The target is a STAS domain-containing protein from Natroniella sulfidigena.

Target sequence: MGVEVEKRNSRRVIISPEDKIDLSNSYGFEKKLQAAYEQGYDEIIVDFKDVERIDTSGLGKLLLFYKKLRERNGELQIINLTNDYIKRMFKIIKLNKIIKIEELEN

Starting minibinder sequence: MSDAVVDLLIELAELAPRAPIEKVKETAKKYVDYYIEHSNLSDEEIDELKAFAENLVKFIREQRQ

Computed backbone of the complex, before any changes:
């Protein structure tokens, strides 16, 4: 009788914001990040597929949770960043040197 | 060095989009000066932090236009 051996792997979640991550809705985005963090996810992936706008409030939320995750050996990542304006903005501030961003590693 | 950049971004995000640009500049300078004084940064790291702070202020100004 074999007991299934449960391997302790990184716990991963994908959060898919709507078209904006700005002051008008950054609280909802923050709540999703906080809930995932509190549930013990080690890797939080933010899917930018539908994101057309982000402001400093939204950027601040990303960085806050990057720091929180790093403190417990986790990671915050960004995928599907296809919006050209946001890509340019993230390159100018060199966010890709802080957070793993799939589209900027090209 | 990446801690300094993250702290700067978080602090500036707390100023909200409406803070006067001069307050943003003052806050950025304050963080740069703090990290130069309290961290063992090389000259190259100091130049990098200063350039990042200048780019960040420019980005915030552009976003308000």
């Amino acid at each position: 009788m074999g007991v299934e051996v449960e391997k302790r792997n990184s716990r991963r979640v994908i959060i898919s914001p709507e078209d904006k991550i700005d002051l008008s809705n950054s609280y909802g985005f923050e709540k999703k990040l906080q809930a995932a963090y509190e549930q013990g996810y080690d890797e939080i992936i933010v899917d930018f597929k539908d994101v057309e706008r982000i402001d400093t409030s939204g950027l601040g939320k990303l960085l806050l949770f990057y720091k929180k995750l790093r403190e417990r050996n986790g990671e915050l990542q960004i995928i599907n960043l296809t919006n050209d304006y946001i890509k340019r903005m993230f390159k100018i501030i060199k966010l890709n040197k802080i957070i793993k961003i799939e589209e900027l590693e090209n | 060095m990446s801690d300094a950049v993250v702290d700067l971004l978080i602090e500036l995000a707390e100023l909200a989009p409406r803070a006067p640009i001069e307050k943003v500049k003052e806050t950025a300078k304050k963080y740069v000066d703090y990290y130069i004084e309290h961290s063992n940064l090389s000259d190259e790291e100091i130049d990098e932090l200063k350039a990042f702070a200048e780019n960040l202020v420019k980005f915030i100004r552009e976003q308000r236009q």

All structures and effects on binding described here are computed, not measured.

## Step 1: V5→Y

The mutation V5→Y, in binder helix 1, leaves predicted affinity about the same. The binder cannot be placed reliably on the target with either valine or the larger aromatic ring. The starting design remains the template, the best design so far, on which each step builds.

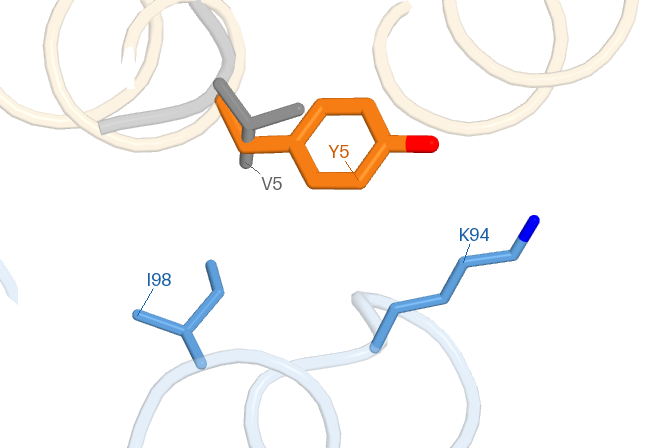
V5→Y near target K94 and I98, with the old side chain gray, the new one orange and target residues blue. Here and below, any dashes link polar atoms that lie close in one sampled model; some don't hold up in repeat predictions, and the text doesn't count them.

## Step 2: I10→E, A13→D, F59→L, Q63→F

Combining I10→E and A13→D in helix 1 with F59→L and Q63→F in helix 3 lowers predicted affinity. Neither design has a well-defined binding mode, so contacts cannot explain the loss, and no single mutation can be blamed. The set is discarded.

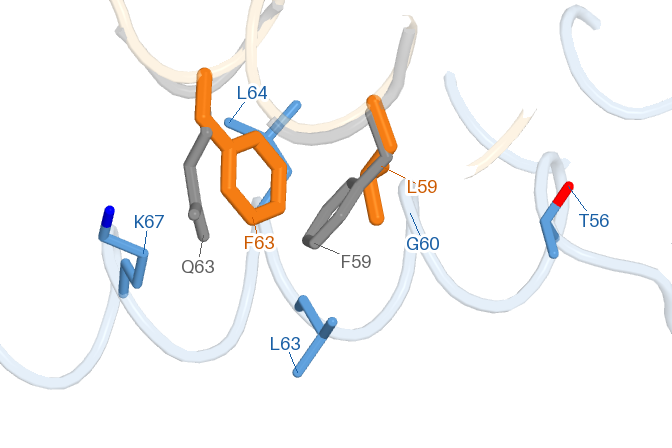
Q63→F and F59→L, with the old binder laid onto the new pose, beside target T56, G60, L63, L64 and K67.

## Step 3: D3→R

With D3→R in helix 1, the design scores level with the template. The charge is reversed, but the arginine finds no lasting partner on the target. Aspartate stays.

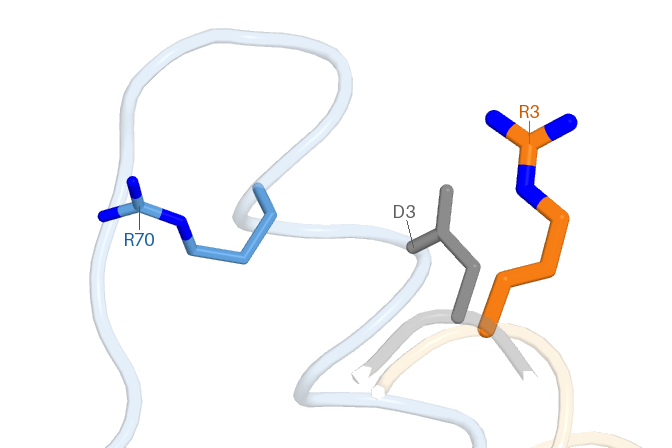
D3→R and target R70.

## Step 4: N55→S

Predicted affinity is essentially unchanged by N55→S in helix 3. Docking is uncertain with either polar side chain, and the template stands.

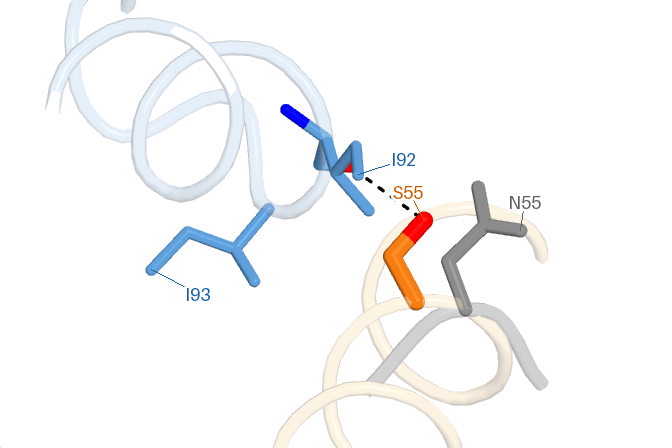
N55→S near target I92 and I93.

## Step 5: V6→A

V6→A in helix 1 scores about as well as the template. Trimming the side chain to a methyl group leaves the binding mode unresolved, and valine is retained.

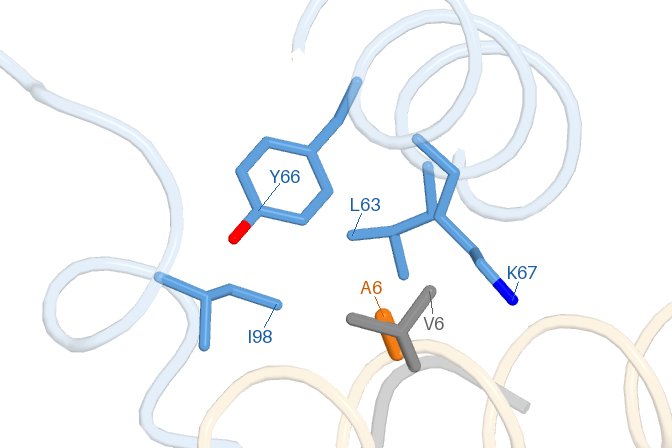
V6→A with target L63, Y66, K67 and I98.

## Step 6: A13→L

A13→L, also in helix 1, makes no appreciable difference to predicted affinity. The added hydrophobic bulk does not settle the binder on the target and is not kept.

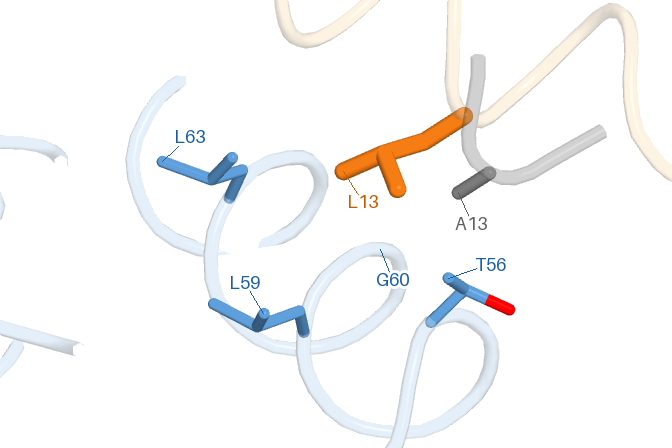
A13→L beside target T56, L59, G60 and L63.

## Step 7: F59→L

Predicted affinity rises when F59→L is made alone in helix 3. The binder now takes a defined position, with the leucine against target T56 and M89. A smaller, branched side chain may fit here more easily than a rigid ring. Its benefit was apparently masked by the accompanying mutations in step 2. This design becomes the template.

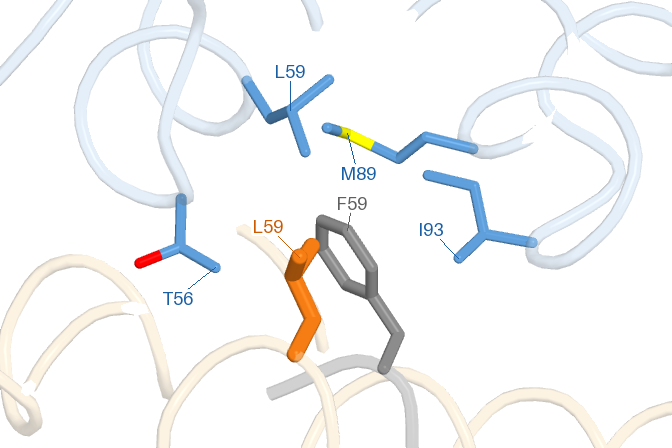
F59→L among target T56, L59, M89 and I93.

## Step 8: A13→E

A13→E in helix 1 scores below the template. Alanine only grazes target T56, S57 and G60, and with glutamate the binder's placement becomes uncertain again. A long, charged side chain probably sits poorly so close to these small, uncharged residues. Alanine is kept.

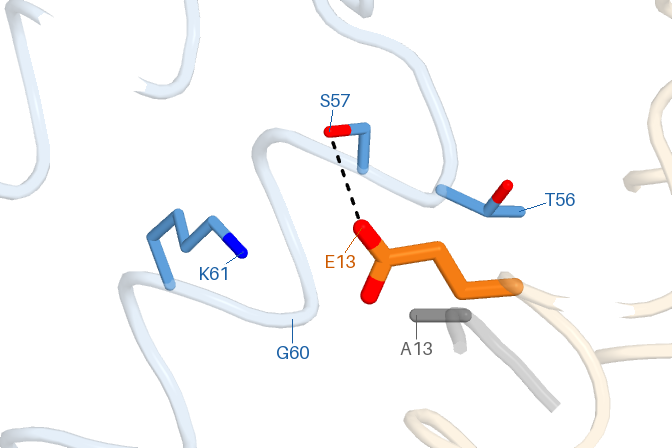
A13→E near target T56, S57, G60 and K61.

## Step 9: Q63→M

Predicted affinity falls with Q63→M in helix 3. Glutamine hydrogen-bonds to the backbone of target I54 and T56 and rests against D55, whereas the methionine variant has no reliable binding mode. Methionine cannot replace those bonds, which may help anchor this particular template. The mutation is not adopted here.

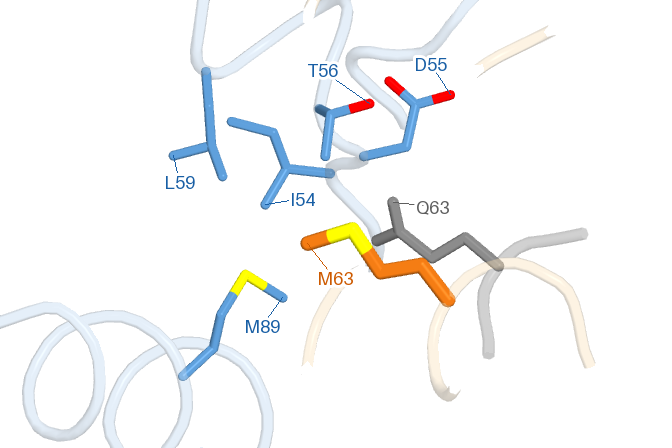
Q63→M with target I54, D55, T56, L59 and M89.

## Step 10: F52→Y

F52→Y in helix 3 raises predicted affinity sharply. Phenylalanine contacts only target I93, while tyrosine also reaches K94 and I98 and hydrogen-bonds to the K94 backbone. The binder shifts: its M1 meets target K97 and I98, its I10 meets K67, and its V6 leaves L63. The hydroxyl plausibly adds a directional anchor while the ring preserves hydrophobic packing. The new template carries F52→Y and F59→L.

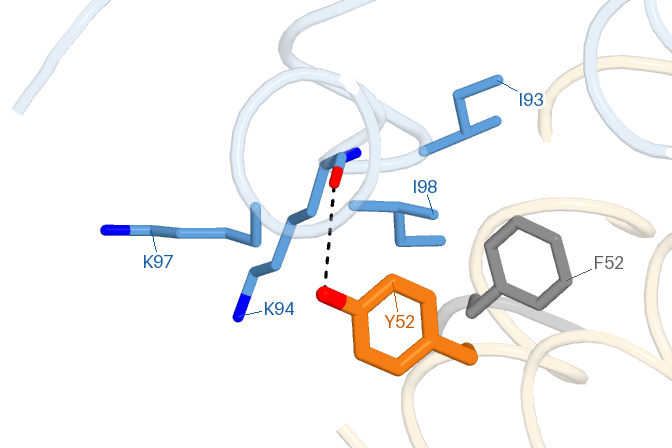
F52→Y beside target I93, K94, K97 and I98.

## Step 11: R18→H

The loop mutation R18→H scores far below the template. Neither residue engages the target consistently, so local contacts do not explain the drop. Elsewhere, binder M1 loses target K97 and I98 and binder A13 loses T56, while binder V5 gains I98 and V6 gains L63 and K67. The effect may be indirect, and the template is unchanged.

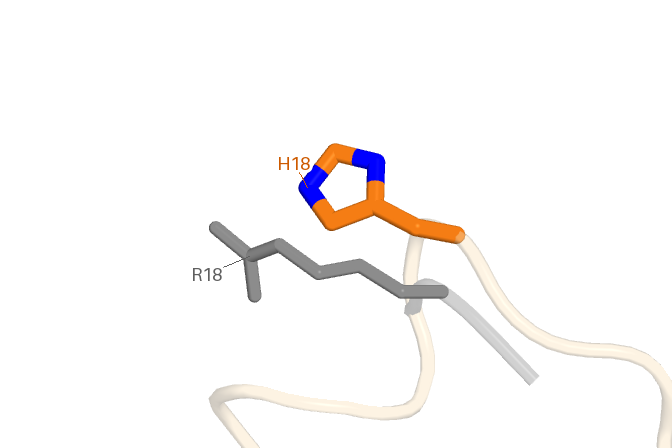
R18→H, with no target residue close enough to be drawn.

## Step 12: D3→Y, L9→F, E14→K, Y52→F

When D3→Y, L9→F and E14→K in helix 1 accompany the reversion Y52→F in helix 3, predicted affinity falls steeply. Binder positions 3 and 14 lose their salt bridges to target R70 and K61, respectively. Position 52 loses its backbone hydrogen bond and keeps only target I93. Binder F9 spreads beyond target L63 to L59, G60 and I93, and the pose shifts. Step 10 suggests that removing the hydroxyl contributes, but the effects are not separated. None of the mutations is kept.

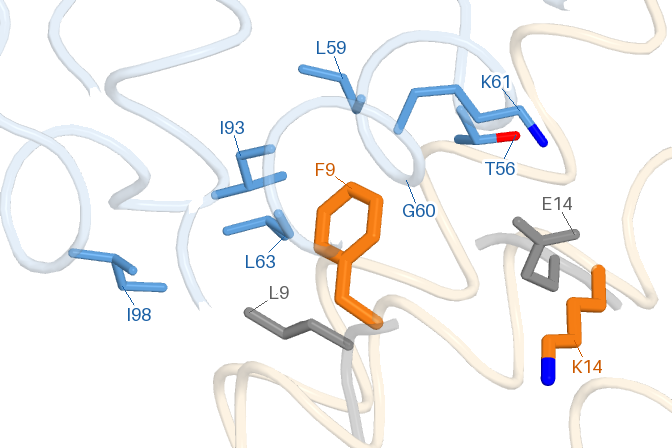
L9→F and E14→K with target T56, L59, G60, K61, L63, I93 and I98.

## Step 13: V6→I, N40→G, L56→M, I60→V

Together, V6→I in helix 1, N40→G in a loop, and L56→M and I60→V in helix 3 score far below the template. The binder docks differently. Its I6 adds target L63, K67 and I98 to valine's contact with Y66. Its M56 lies against target D55 and T56, whereas leucine brushed L59 and I93. The shorter V60 gives up target T56 and only skims L23, and position 40 has no stable contact in either form. Broader packing at individual positions thus need not improve the whole, and the set is dropped.

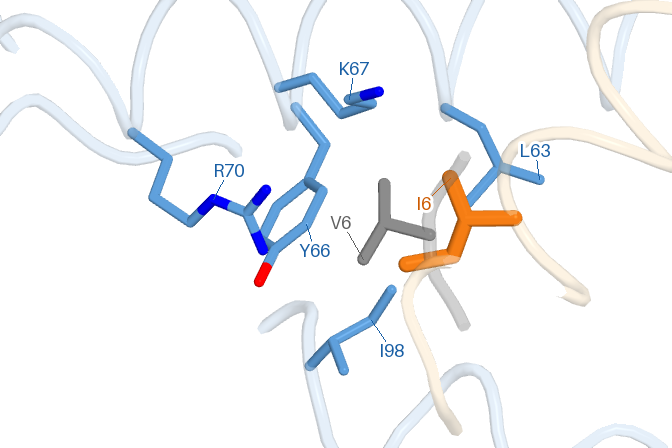
V6→I near target L63, Y66, K67, R70 and I98.

## Step 14: V6→I, R18→H, L56→M, Q63→M

Predicted affinity rises with the combination of V6→I, R18→H, L56→M and Q63→M. In helix 1, binder I6 extends from target Y66 to K67 and I98, while H18 in the loop still has no steady partner. In helix 3, M56 settles against target L59, and M63 trades glutamine's hydrogen bond to the target I54 backbone for packing against I54, D55, T56 and M89. Binder N55 gains target I93, binder K58 and L59 gain I92, and binder I60 loses T56.

Closer nonpolar packing along helix 3 may outweigh the lost bond, although no mutation can be credited individually. Each has appeared in a lower-scoring design, which suggests that their effects depend on the surrounding sequence. All four enter the template.

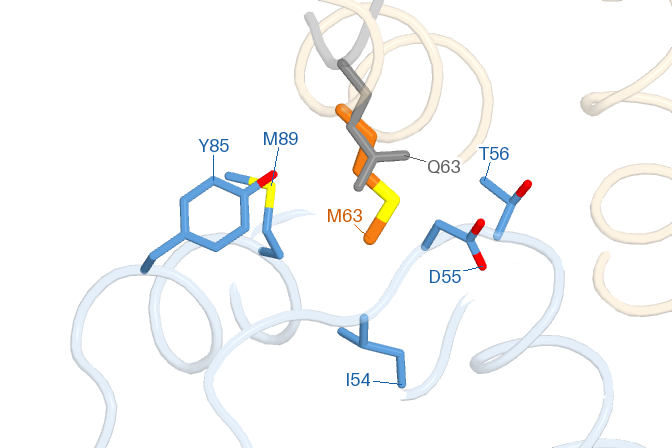
Q63→M among target I54, D55, T56, Y85 and M89.

## Step 15: E22→S

E22→S in helix 2 scores on a par with the template. Neither side chain holds a contact with the target, consistent with a position outside the interface. Glutamate stays.

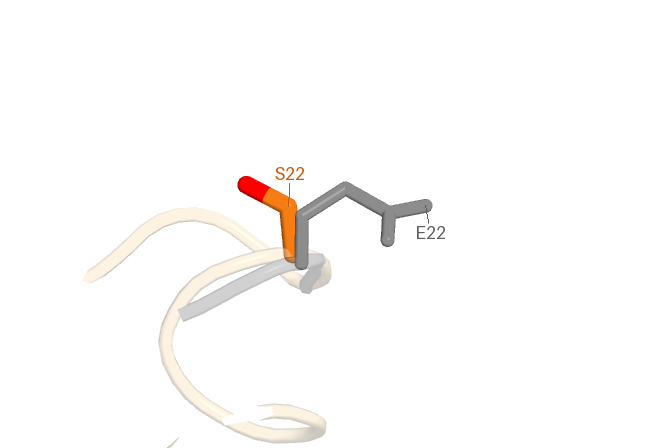
E22→S, with no target residue near enough to show.

## Step 16: L9→F

Made alone, L9→F in helix 1 causes a large fall in predicted affinity. Leucine contacts target L63, and the ring additionally reaches target L59 and I93. However, binder K58 and L59 lose target I92, and binder E62 loses its salt bridge to R88. The bulkier residue may wedge helix 3 away from its partners. Leucine is retained.

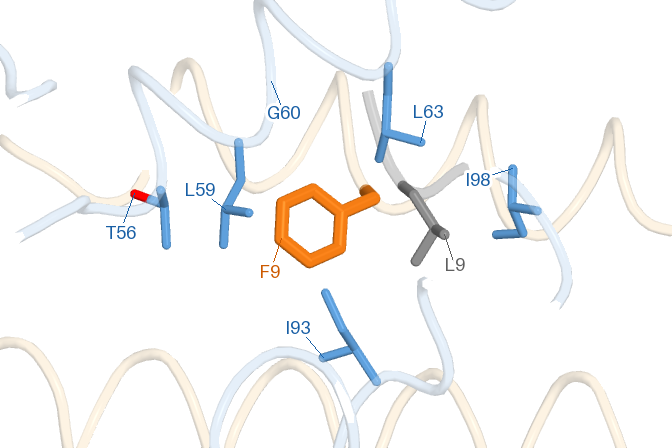
L9→F beside target T56, L59, G60, L63, I93 and I98.

## Step 17: D3→P

Predicted affinity holds roughly steady with D3→P at the start of helix 1. The salt bridge to target R70 disappears, as does the contact between binder I6 and target K67. The bridge therefore seems dispensable, and proline is often tolerated in a helix's first turn. The template keeps aspartate.

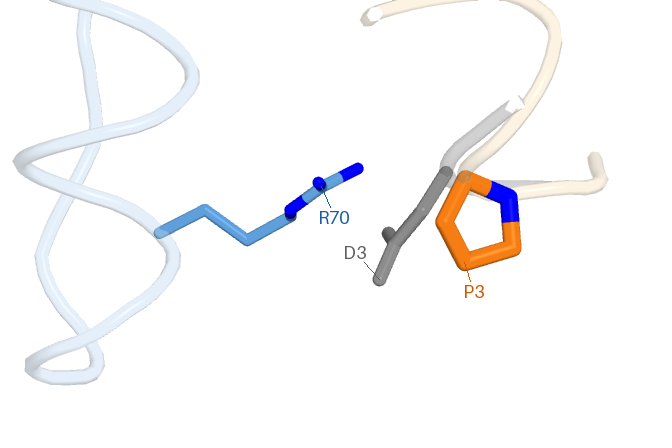
D3→P and target R70.

## The resulting design

The best design is that of step 14, which carries V6→I, R18→H, F52→Y, L56→M, F59→L and Q63→M. It scores far above the starting design, and its interface is predicted with confidence.

Final sequence: MSDAVIDLLIELAELAPHAPIEKVKETAKKYVDYYIEHSNLSDEEIDELKAYAENMVKLIREMRQ

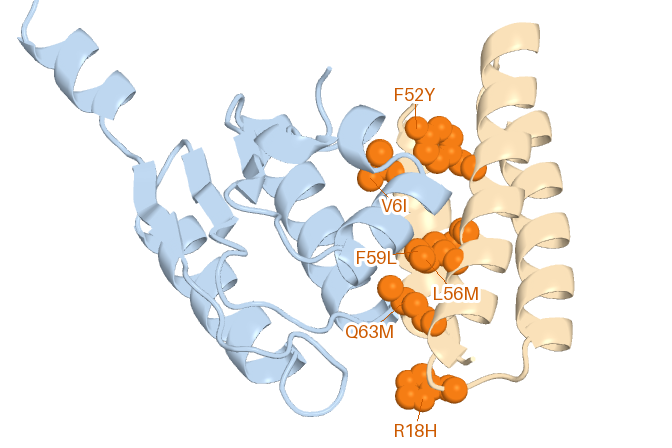
The whole final complex, with the target pale blue, the binder pale orange and side chains that differ from the start as orange spheres.

## What the predictions favor

The predictions favor a largely hydrophobic face built from binder helices 1 and 3. The clearest preferences, each isolated by a single mutation, are leucine over phenylalanine at position 59 and tyrosine over phenylalanine at 52. In the final model, binder L59 lies against target M89, I92 and I93. Binder Y52 lies against target K94, though without the hydrogen bond seen in step 10. Methionines at 56 and 63 cover target L59 and the I54–T56 stretch, and isoleucine at 6 meets Y66, K67 and I98, but these choices are supported only in combination.

Binder L9 and I10 supply aliphatic packing around target L63. Acidic binder residues D7, E62 and D3 pair with target K67, R88 and R70, respectively, although the last pair appears optional.

The predictions argue against phenylalanine at position 9, glutamate at 13 and loss of the hydroxyl at 52. They also disfavor R18→H and Q63→M as lone mutations in the templates where they were tested, so neither should be transferred without rechecking the whole interface.